The surface that the binder covered on elongation factor 1-beta, from a Thermoproteota archaeon, was formed mostly by β-strands and the loops adjoining them. It ran from a patch of aromatic and aliphatic side chains to a more polar stretch bearing serine, asparagine and glutamate. All structures and effects on binding described here came from computation, and none was tested by experiment.

The target sequence was: MGRVLLEVVLYPESADVLDSVRSSLQSKLAEVAEIVDVSERPIAFGLSAIAVRLIVDESLGTEPVERVLGEISGLSSFNIERVTRVL

The starting binder, a minibinder of 67 residues, was: MSKEEILEILKMIKEILEERYNETKREVENGNGGDADRLYEIQRELAPMIWILRVMIRELEKEIAEN

Predicted starting complex, target first:
């Protein structure tokens, strides 16, 4: 049964919404993926992105995760940085 | 240079980077495995730049609107 590890970075709209975005992503992503870890990544000007590592079923691909992330309020954008096959 | 002129320049740069980002995303989705690591590397570099530009544009638009 094939699984993939997704490494995703979320970019909040501002520093003010960082905590609410983190809470929303954890609850919503748990619906479609196994969350391996969540961390902050400082970027610039006091702004931090949120890095997450997720495991999803290979047959479902990245689409369920992308759909859920598009529903998060306060999220400016996200980027899938890596997709790695796991057994 | 006026705030409005700076805003137009920032938007132009953001659009150029977004076009490049979307192009690489489509190439990854087409499954051309020989360059997949390189394409993800390009996206990883572009995504934070696009994000910072979006923040700068939003802040400058607010400043213009308040005056």
């Amino acid at each position: 049964m094939g699984r993939v590890l997704l490494e995703v970075v979320l970019y909040p709209e501002s520093a003010d919404v960082l905590d609410s975005v983190r809470s929303s992503l954890q609850s919503k992503l748990a619906e479609v993926a196994e969350i391996v870890d969540v961390s902050e990544r400082p970027i610039a000007f006091g702004l931090s992105a949120i890095a997450v590592r997720l495991i999803v079923d290979e047959s479902l691909g990245t689409e369920p995760v992308e759909r859920v992330l598009g529903e998060i309020s306060g999220l400016s954008s996200f980027n899938i940085e890596r997709v790695t096959r796991v057994l | 240079m006026s705030k409005e002129e700076i805003l137009e320049i920032l938007k132009m740069i953001k659009e150029i980077l977004e076009e490049r980002y979307n192009e690489t995303k489509r190439e990854v989705e087409n499954g051309n495995g020989g360059d997949a690591d390189r394409l993800y590397e390009i996206q990883r570099e572009l995504a934070p730049m696009i994000w910072i530009l979006r923040v700068m544009i939003r802040e400058l638009e607010k400043e213009i609107a308040e005056n």

In the starting model, the binder's second helix supplied most of the interface. Its Y40 and R44 lay near target E81, its A47, P48 and W51 gathered around target Y11, and its I52 and V55 met target F45 and L47, respectively. Y21 reached the target from the first helix. A script chose the swaps, which are named by binder position, and each design was built on and compared with the incumbent, the best design up to that point.

The first design carried W51T. The tryptophan had rested against target Y11, P12, I43 and L47 and formed a hydrogen bond to the backbone of P12. The swap was disfavored by the calculation, and the starting design remained the incumbent. No reliable binding mode emerged, probably because threonine was too short to fill the space among these largely nonpolar residues.

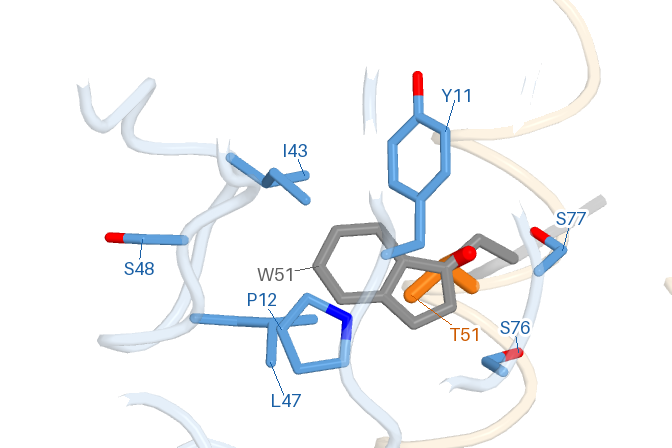
W51T is shown near target Y11, P12, I43 and L47, with the old side chain in gray, the new one in orange and target residues in blue. The close-ups each come from a single predicted structure, whose polar contacts are dashed; the text follows the consensus of the predictions, so the two can differ.

V55A altered a valine that had touched target L47. This design underperformed in silico and was set aside. Its placement on the target was uncertain, which suggested that even this small hydrophobic contact helped to seat the helix.

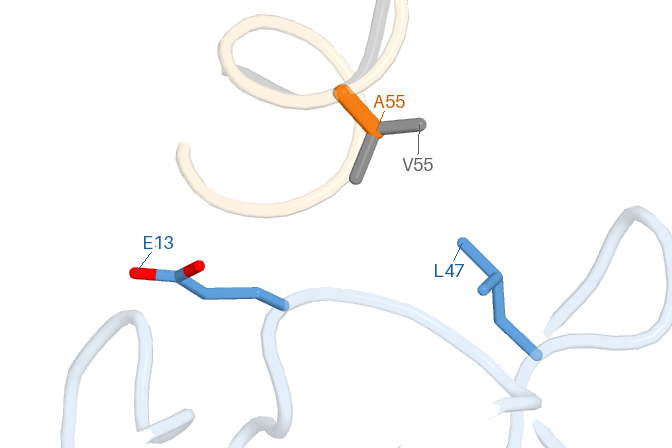
V55A is shown with target E13 and L47.

In the first helix, E15D replaced a glutamate that had no consistent contact with the target. The calculation was essentially indifferent, and the incumbent stayed. Aspartate also stood clear of the target, so shortening the side chain while keeping its charge apparently mattered little.

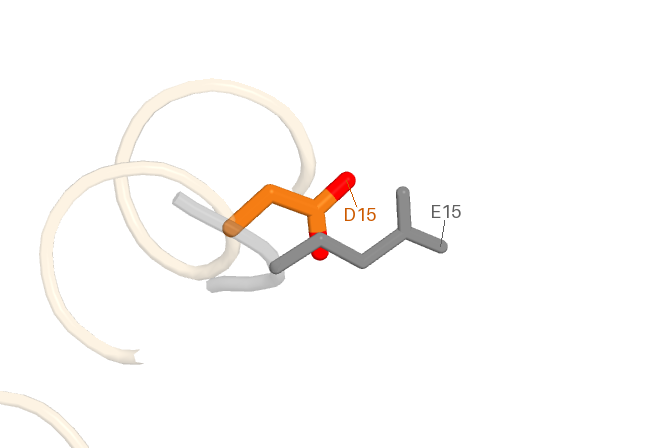
E15D is shown with no target residue close enough to be drawn.

R44Y+R58M exchanged two arginines, of which R44 had lain against target E81 and R58 had only grazed target E13. The calculation disfavored the pair, and neither was kept. The complex could not be modeled with confidence. Removing positive charge beside these glutamates was a plausible cause, although the effect could not be divided between the swaps.

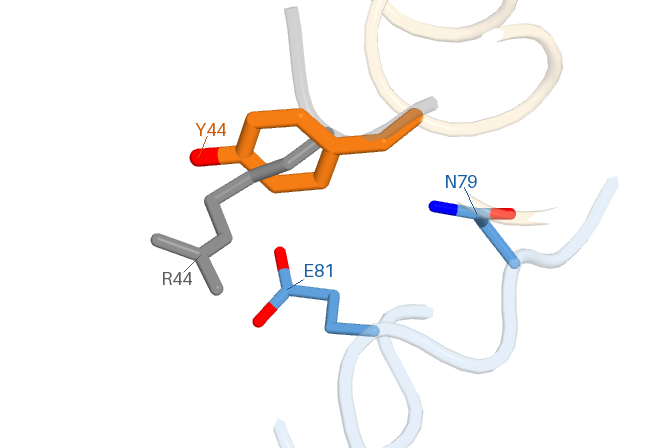
R44Y is shown with target N79 and E81.

Y40D+Q43T involved a tyrosine that had covered target E81 and V83 and a glutamine that had brushed target N79 and I80. The design fell short of the incumbent in silico and was dropped. No dependable pose was found. Aspartate would have replaced a broad ring with a negative charge near target E81, but the threonine may have contributed as well.

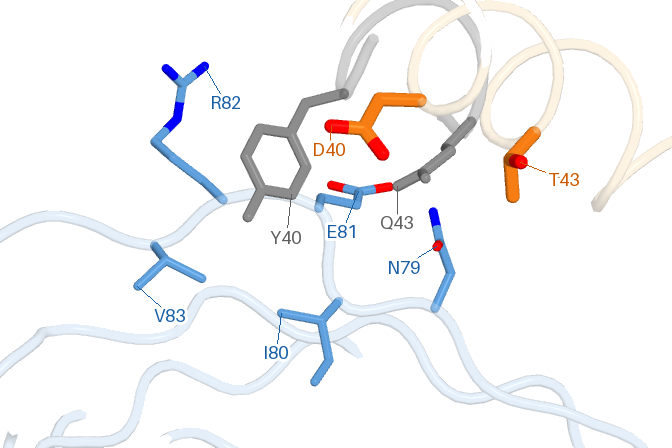
Y40D+Q43T is shown with target N79, I80, E81, R82 and V83.

A47F changed an alanine that had sat against target Y11 and N79. It was disfavored by the calculation and went no further. The binder had no well-defined position on the target, perhaps because a phenyl ring could not be accommodated where a methyl group already made contact.

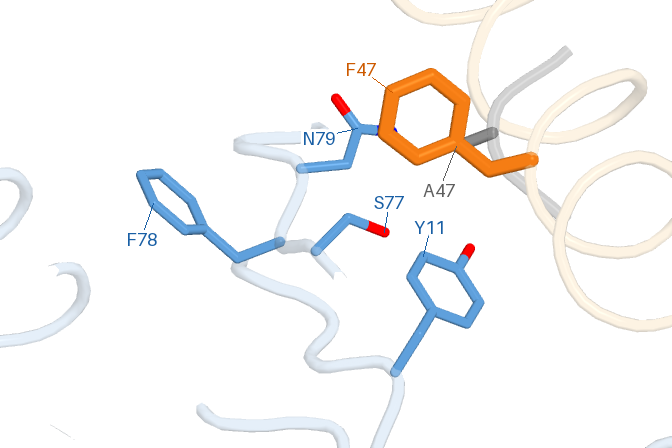
A47F is shown with target Y11, S77, F78 and N79.

R44K+V55Y acted on the arginine beside target E81 and the valine on target L47. This design outperformed the starting binder in silico and became the incumbent. Lysine kept the contact with E81, while the tyrosine spanned target F45 as well as L47. Binder W51 additionally reached target S48 and A49, and binder I52 reached target A44, although the hydrogen bond from binder R54 to target S76 was lost. Fuller coverage of the hydrophobic patch offered a likely explanation, but neither swap was tested alone.

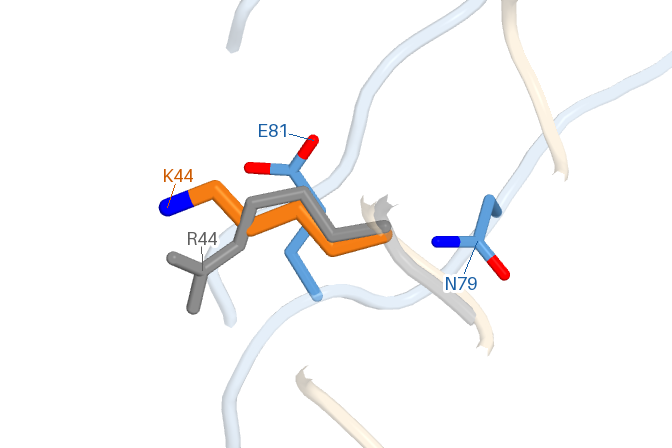
R44K is shown with target N79 and E81.

On this background, A47M replaced the alanine facing target Y11 and N79. The calculation favored the incumbent over it, so alanine stayed. The modeling did not settle on a credible pose, suggesting that methionine, for all its flexibility, was also too large for the site.

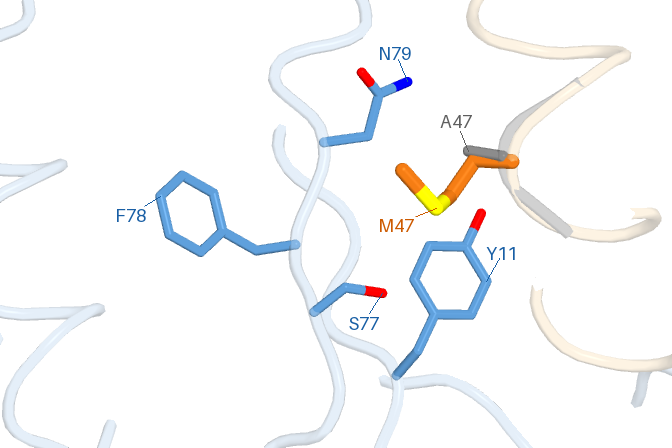
A47M is shown with target Y11, S77, F78 and N79.

E41D shortened a glutamate of the second helix that made no persistent contact with the target. The design performed about as well as the incumbent in silico and was not adopted. The aspartate likewise found no partner on the target. A hydrogen bond appeared between binder R54 and target S77, without evident benefit.

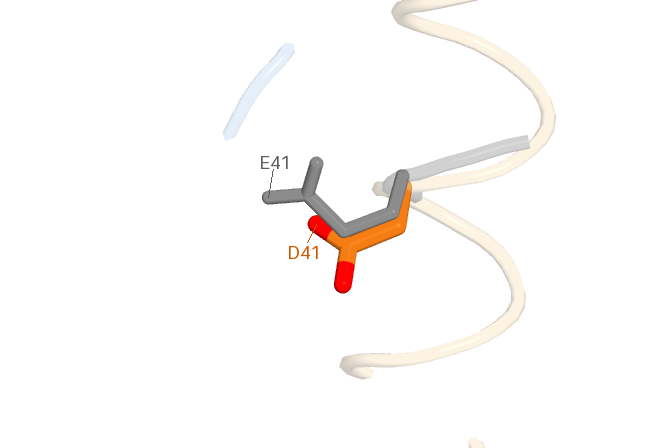
E41D is shown with no target residue near enough to appear.

Q43E+A47P combined swaps at the glutamine that skimmed target N79 and I80 and the alanine against target Y11 and N79. The calculation strongly disfavored this design, leaving the incumbent in place. No trustworthy complex was obtained. Proline lacks the amide hydrogen needed for helical bonding and may have distorted the helix next to binder P48, while glutamate would have added negative charge near target E81. Either could have been responsible.

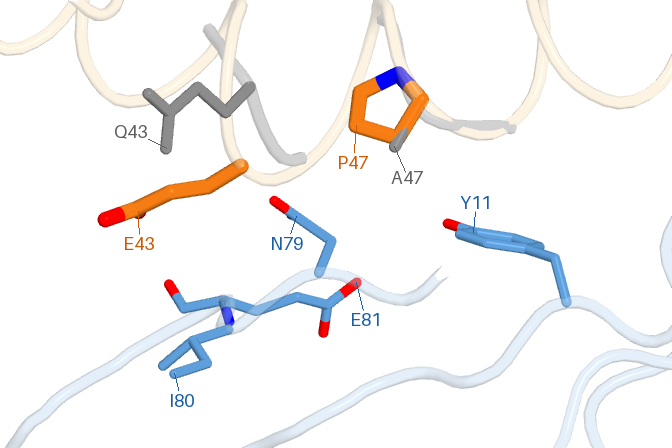
Q43E+A47P is shown with target Y11, N79, I80 and E81.

W51Y changed the tryptophan, which in the incumbent contacted target Y11, P12, I43, L47, S48 and A49 and was hydrogen-bonded to the P12 backbone. The design outperformed the incumbent by a wide margin in silico and took its place. Tyrosine preserved that hydrogen bond and the packing on target Y11, P12, I43 and L47, while trading S48 and A49 for S76. Elsewhere, binder R54 formed a hydrogen bond to target S77, and binder K25 made a salt bridge with target E66, which also came close to the like-charged binder E29. The smaller ring may have let the binder settle more closely while still filling a site that threonine could not.

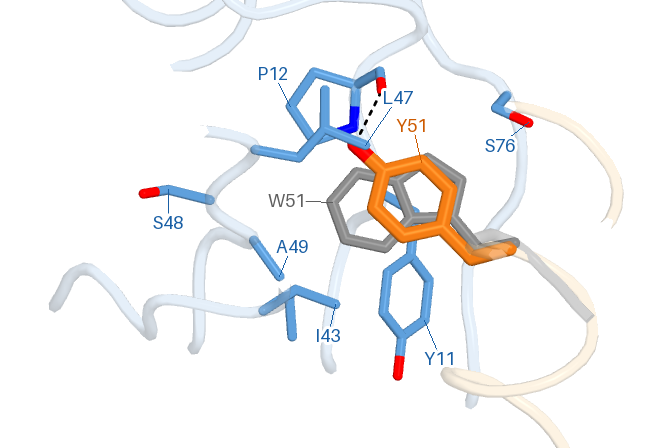
W51Y is shown with target Y11, P12, I43, L47, S48, A49 and S76.

A47M was then made in the presence of Y51, again replacing the alanine on target Y11 and N79. It underperformed in silico and was discarded. This time the model showed methionine touching target Y11, S77 and N79, but binder P48 had left Y11, and binder K25 and E29 no longer approached target E66. The longer side chain seemed to gain its own contact by displacing the rest of the binder.

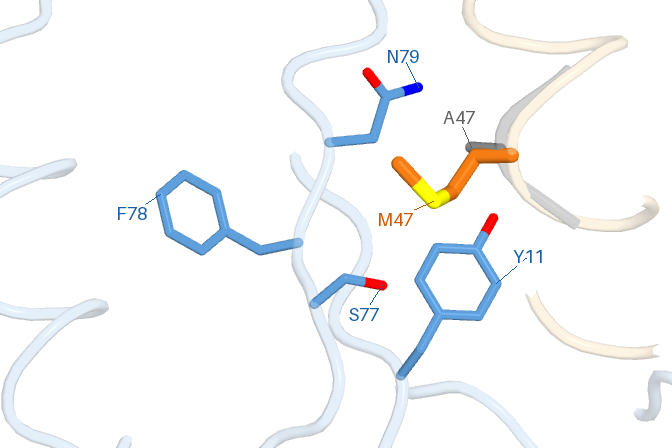
A47M is shown in the Y51 background with target Y11, S77, F78 and N79.

Y21T addressed the first-helix tyrosine that both leaned on target N79 and formed a hydrogen bond with it. The swap was disfavored by the calculation, and tyrosine was retained. Threonine made no stable contact with the target. Binder P48 also parted from target Y11, and binder K25 and E29 from target E66. Threonine's hydroxyl was probably too close to the backbone to reach N79 and brace the first helix.

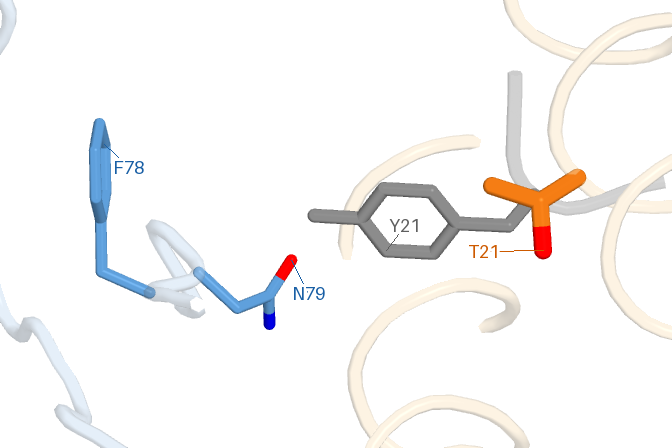
Y21T is shown with target F78 and N79.

K44H+Y51W replaced the lysine on target E81 and the tyrosine lodged among target Y11, P12, I43, L47 and S76. The design underperformed badly in silico, and the incumbent stood. Its binding mode was unresolved. Restoring tryptophan presumably surrendered the earlier gain. Since W51 had given a defined pose alongside K44, the shorter and mostly neutral histidine probably did harm too.

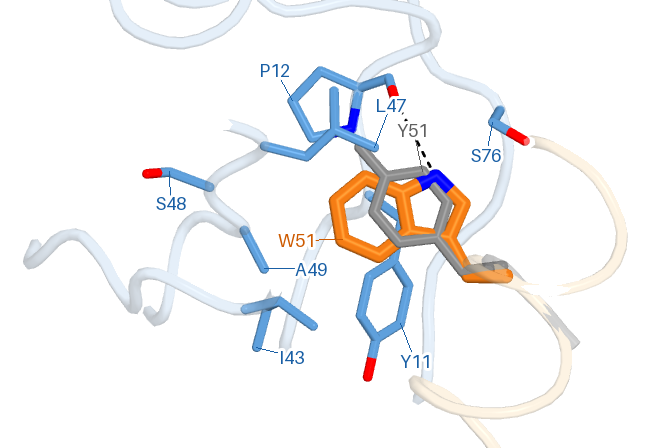
Y51W is shown with target Y11, P12, I43, L47, S48, A49 and S76.

K44M changed only the lysine that lay along target E81. The calculation strongly disfavored it, so lysine remained. Methionine still touched E81, but binder Y21 lost its packing on target N79, and binder K25 and E29 moved away from target E66. Because methionine resembles lysine in shape, the result pointed to a need for positive charge, even though no salt bridge had been identified at this position.

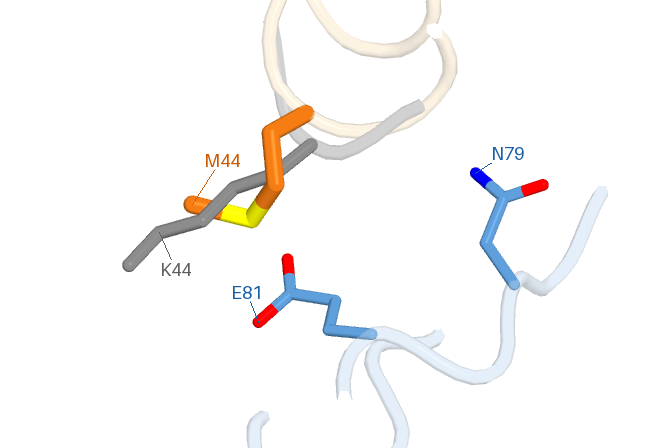
K44M is shown with target N79 and E81.

Q43K+M56L altered the glutamine in marginal contact with target N79 and I80 and a methionine resting on target F45. This design was favored by the calculation and became the incumbent. The lysine packed against target N79 and formed a hydrogen bond to the backbone of I80, while leucine maintained the contact with F45. Lysine's reach may have secured the polar strand, and leucine may have fitted the aromatic ring better, but their contributions were not separated.

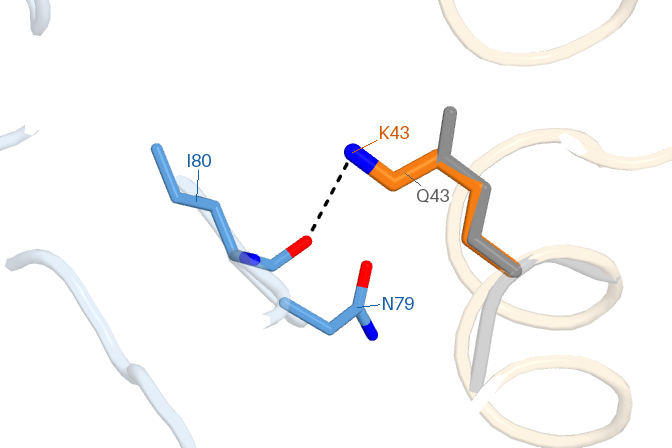
Q43K is shown with target N79 and I80.

The best design overall therefore carried Q43K+R44K+W51Y+V55Y+M56L. It far outperformed the starting binder in silico, and its interface was predicted with confidence.

Its sequence was: MSKEEILEILKMIKEILEERYNETKREVENGNGGDADRLYEIKKELAPMIYILRYLIRELEKEIAEN

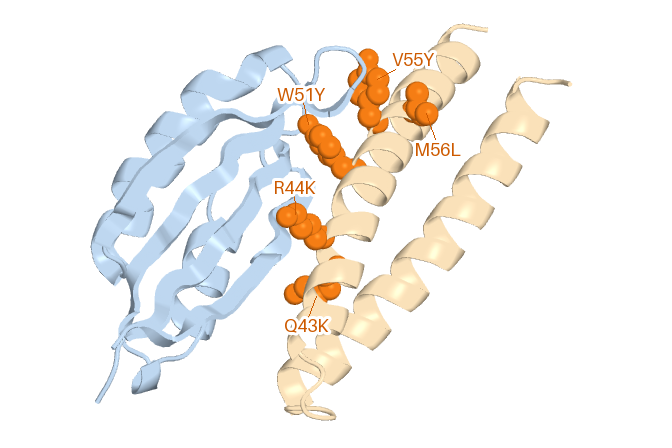
The whole final complex is shown with the target in pale blue, the binder in pale orange and the side chains that differ from the start as orange spheres.

Taken together, the predictions favored an aromatic residue at binder position 51, preferably tyrosine, that packed among target Y11, P12, I43 and L47 and bonded to the P12 backbone. Beside it, the best design covered the hydrophobic patch around target F45 and L47 with binder I52, Y55 and L56, although the individual value of each was not established. Along the polar strand, the predictions favored a long, positively charged side chain at position 44 beside target E81 and tyrosine at position 21 on target N79. Binder K43 on the target I80 backbone and Y40 across target I80 to V83 were supported only by paired swaps. Position 47 was best left as alanine, whereas positions 15 and 41 tolerated a shorter acidic residue. The changes to avoid, according to the calculations, were bulk at 47, small side chains at 21, 51 or 55 and loss of charge at 44, and, less certainly, proline at 47 or acidic residues at 40 and 43.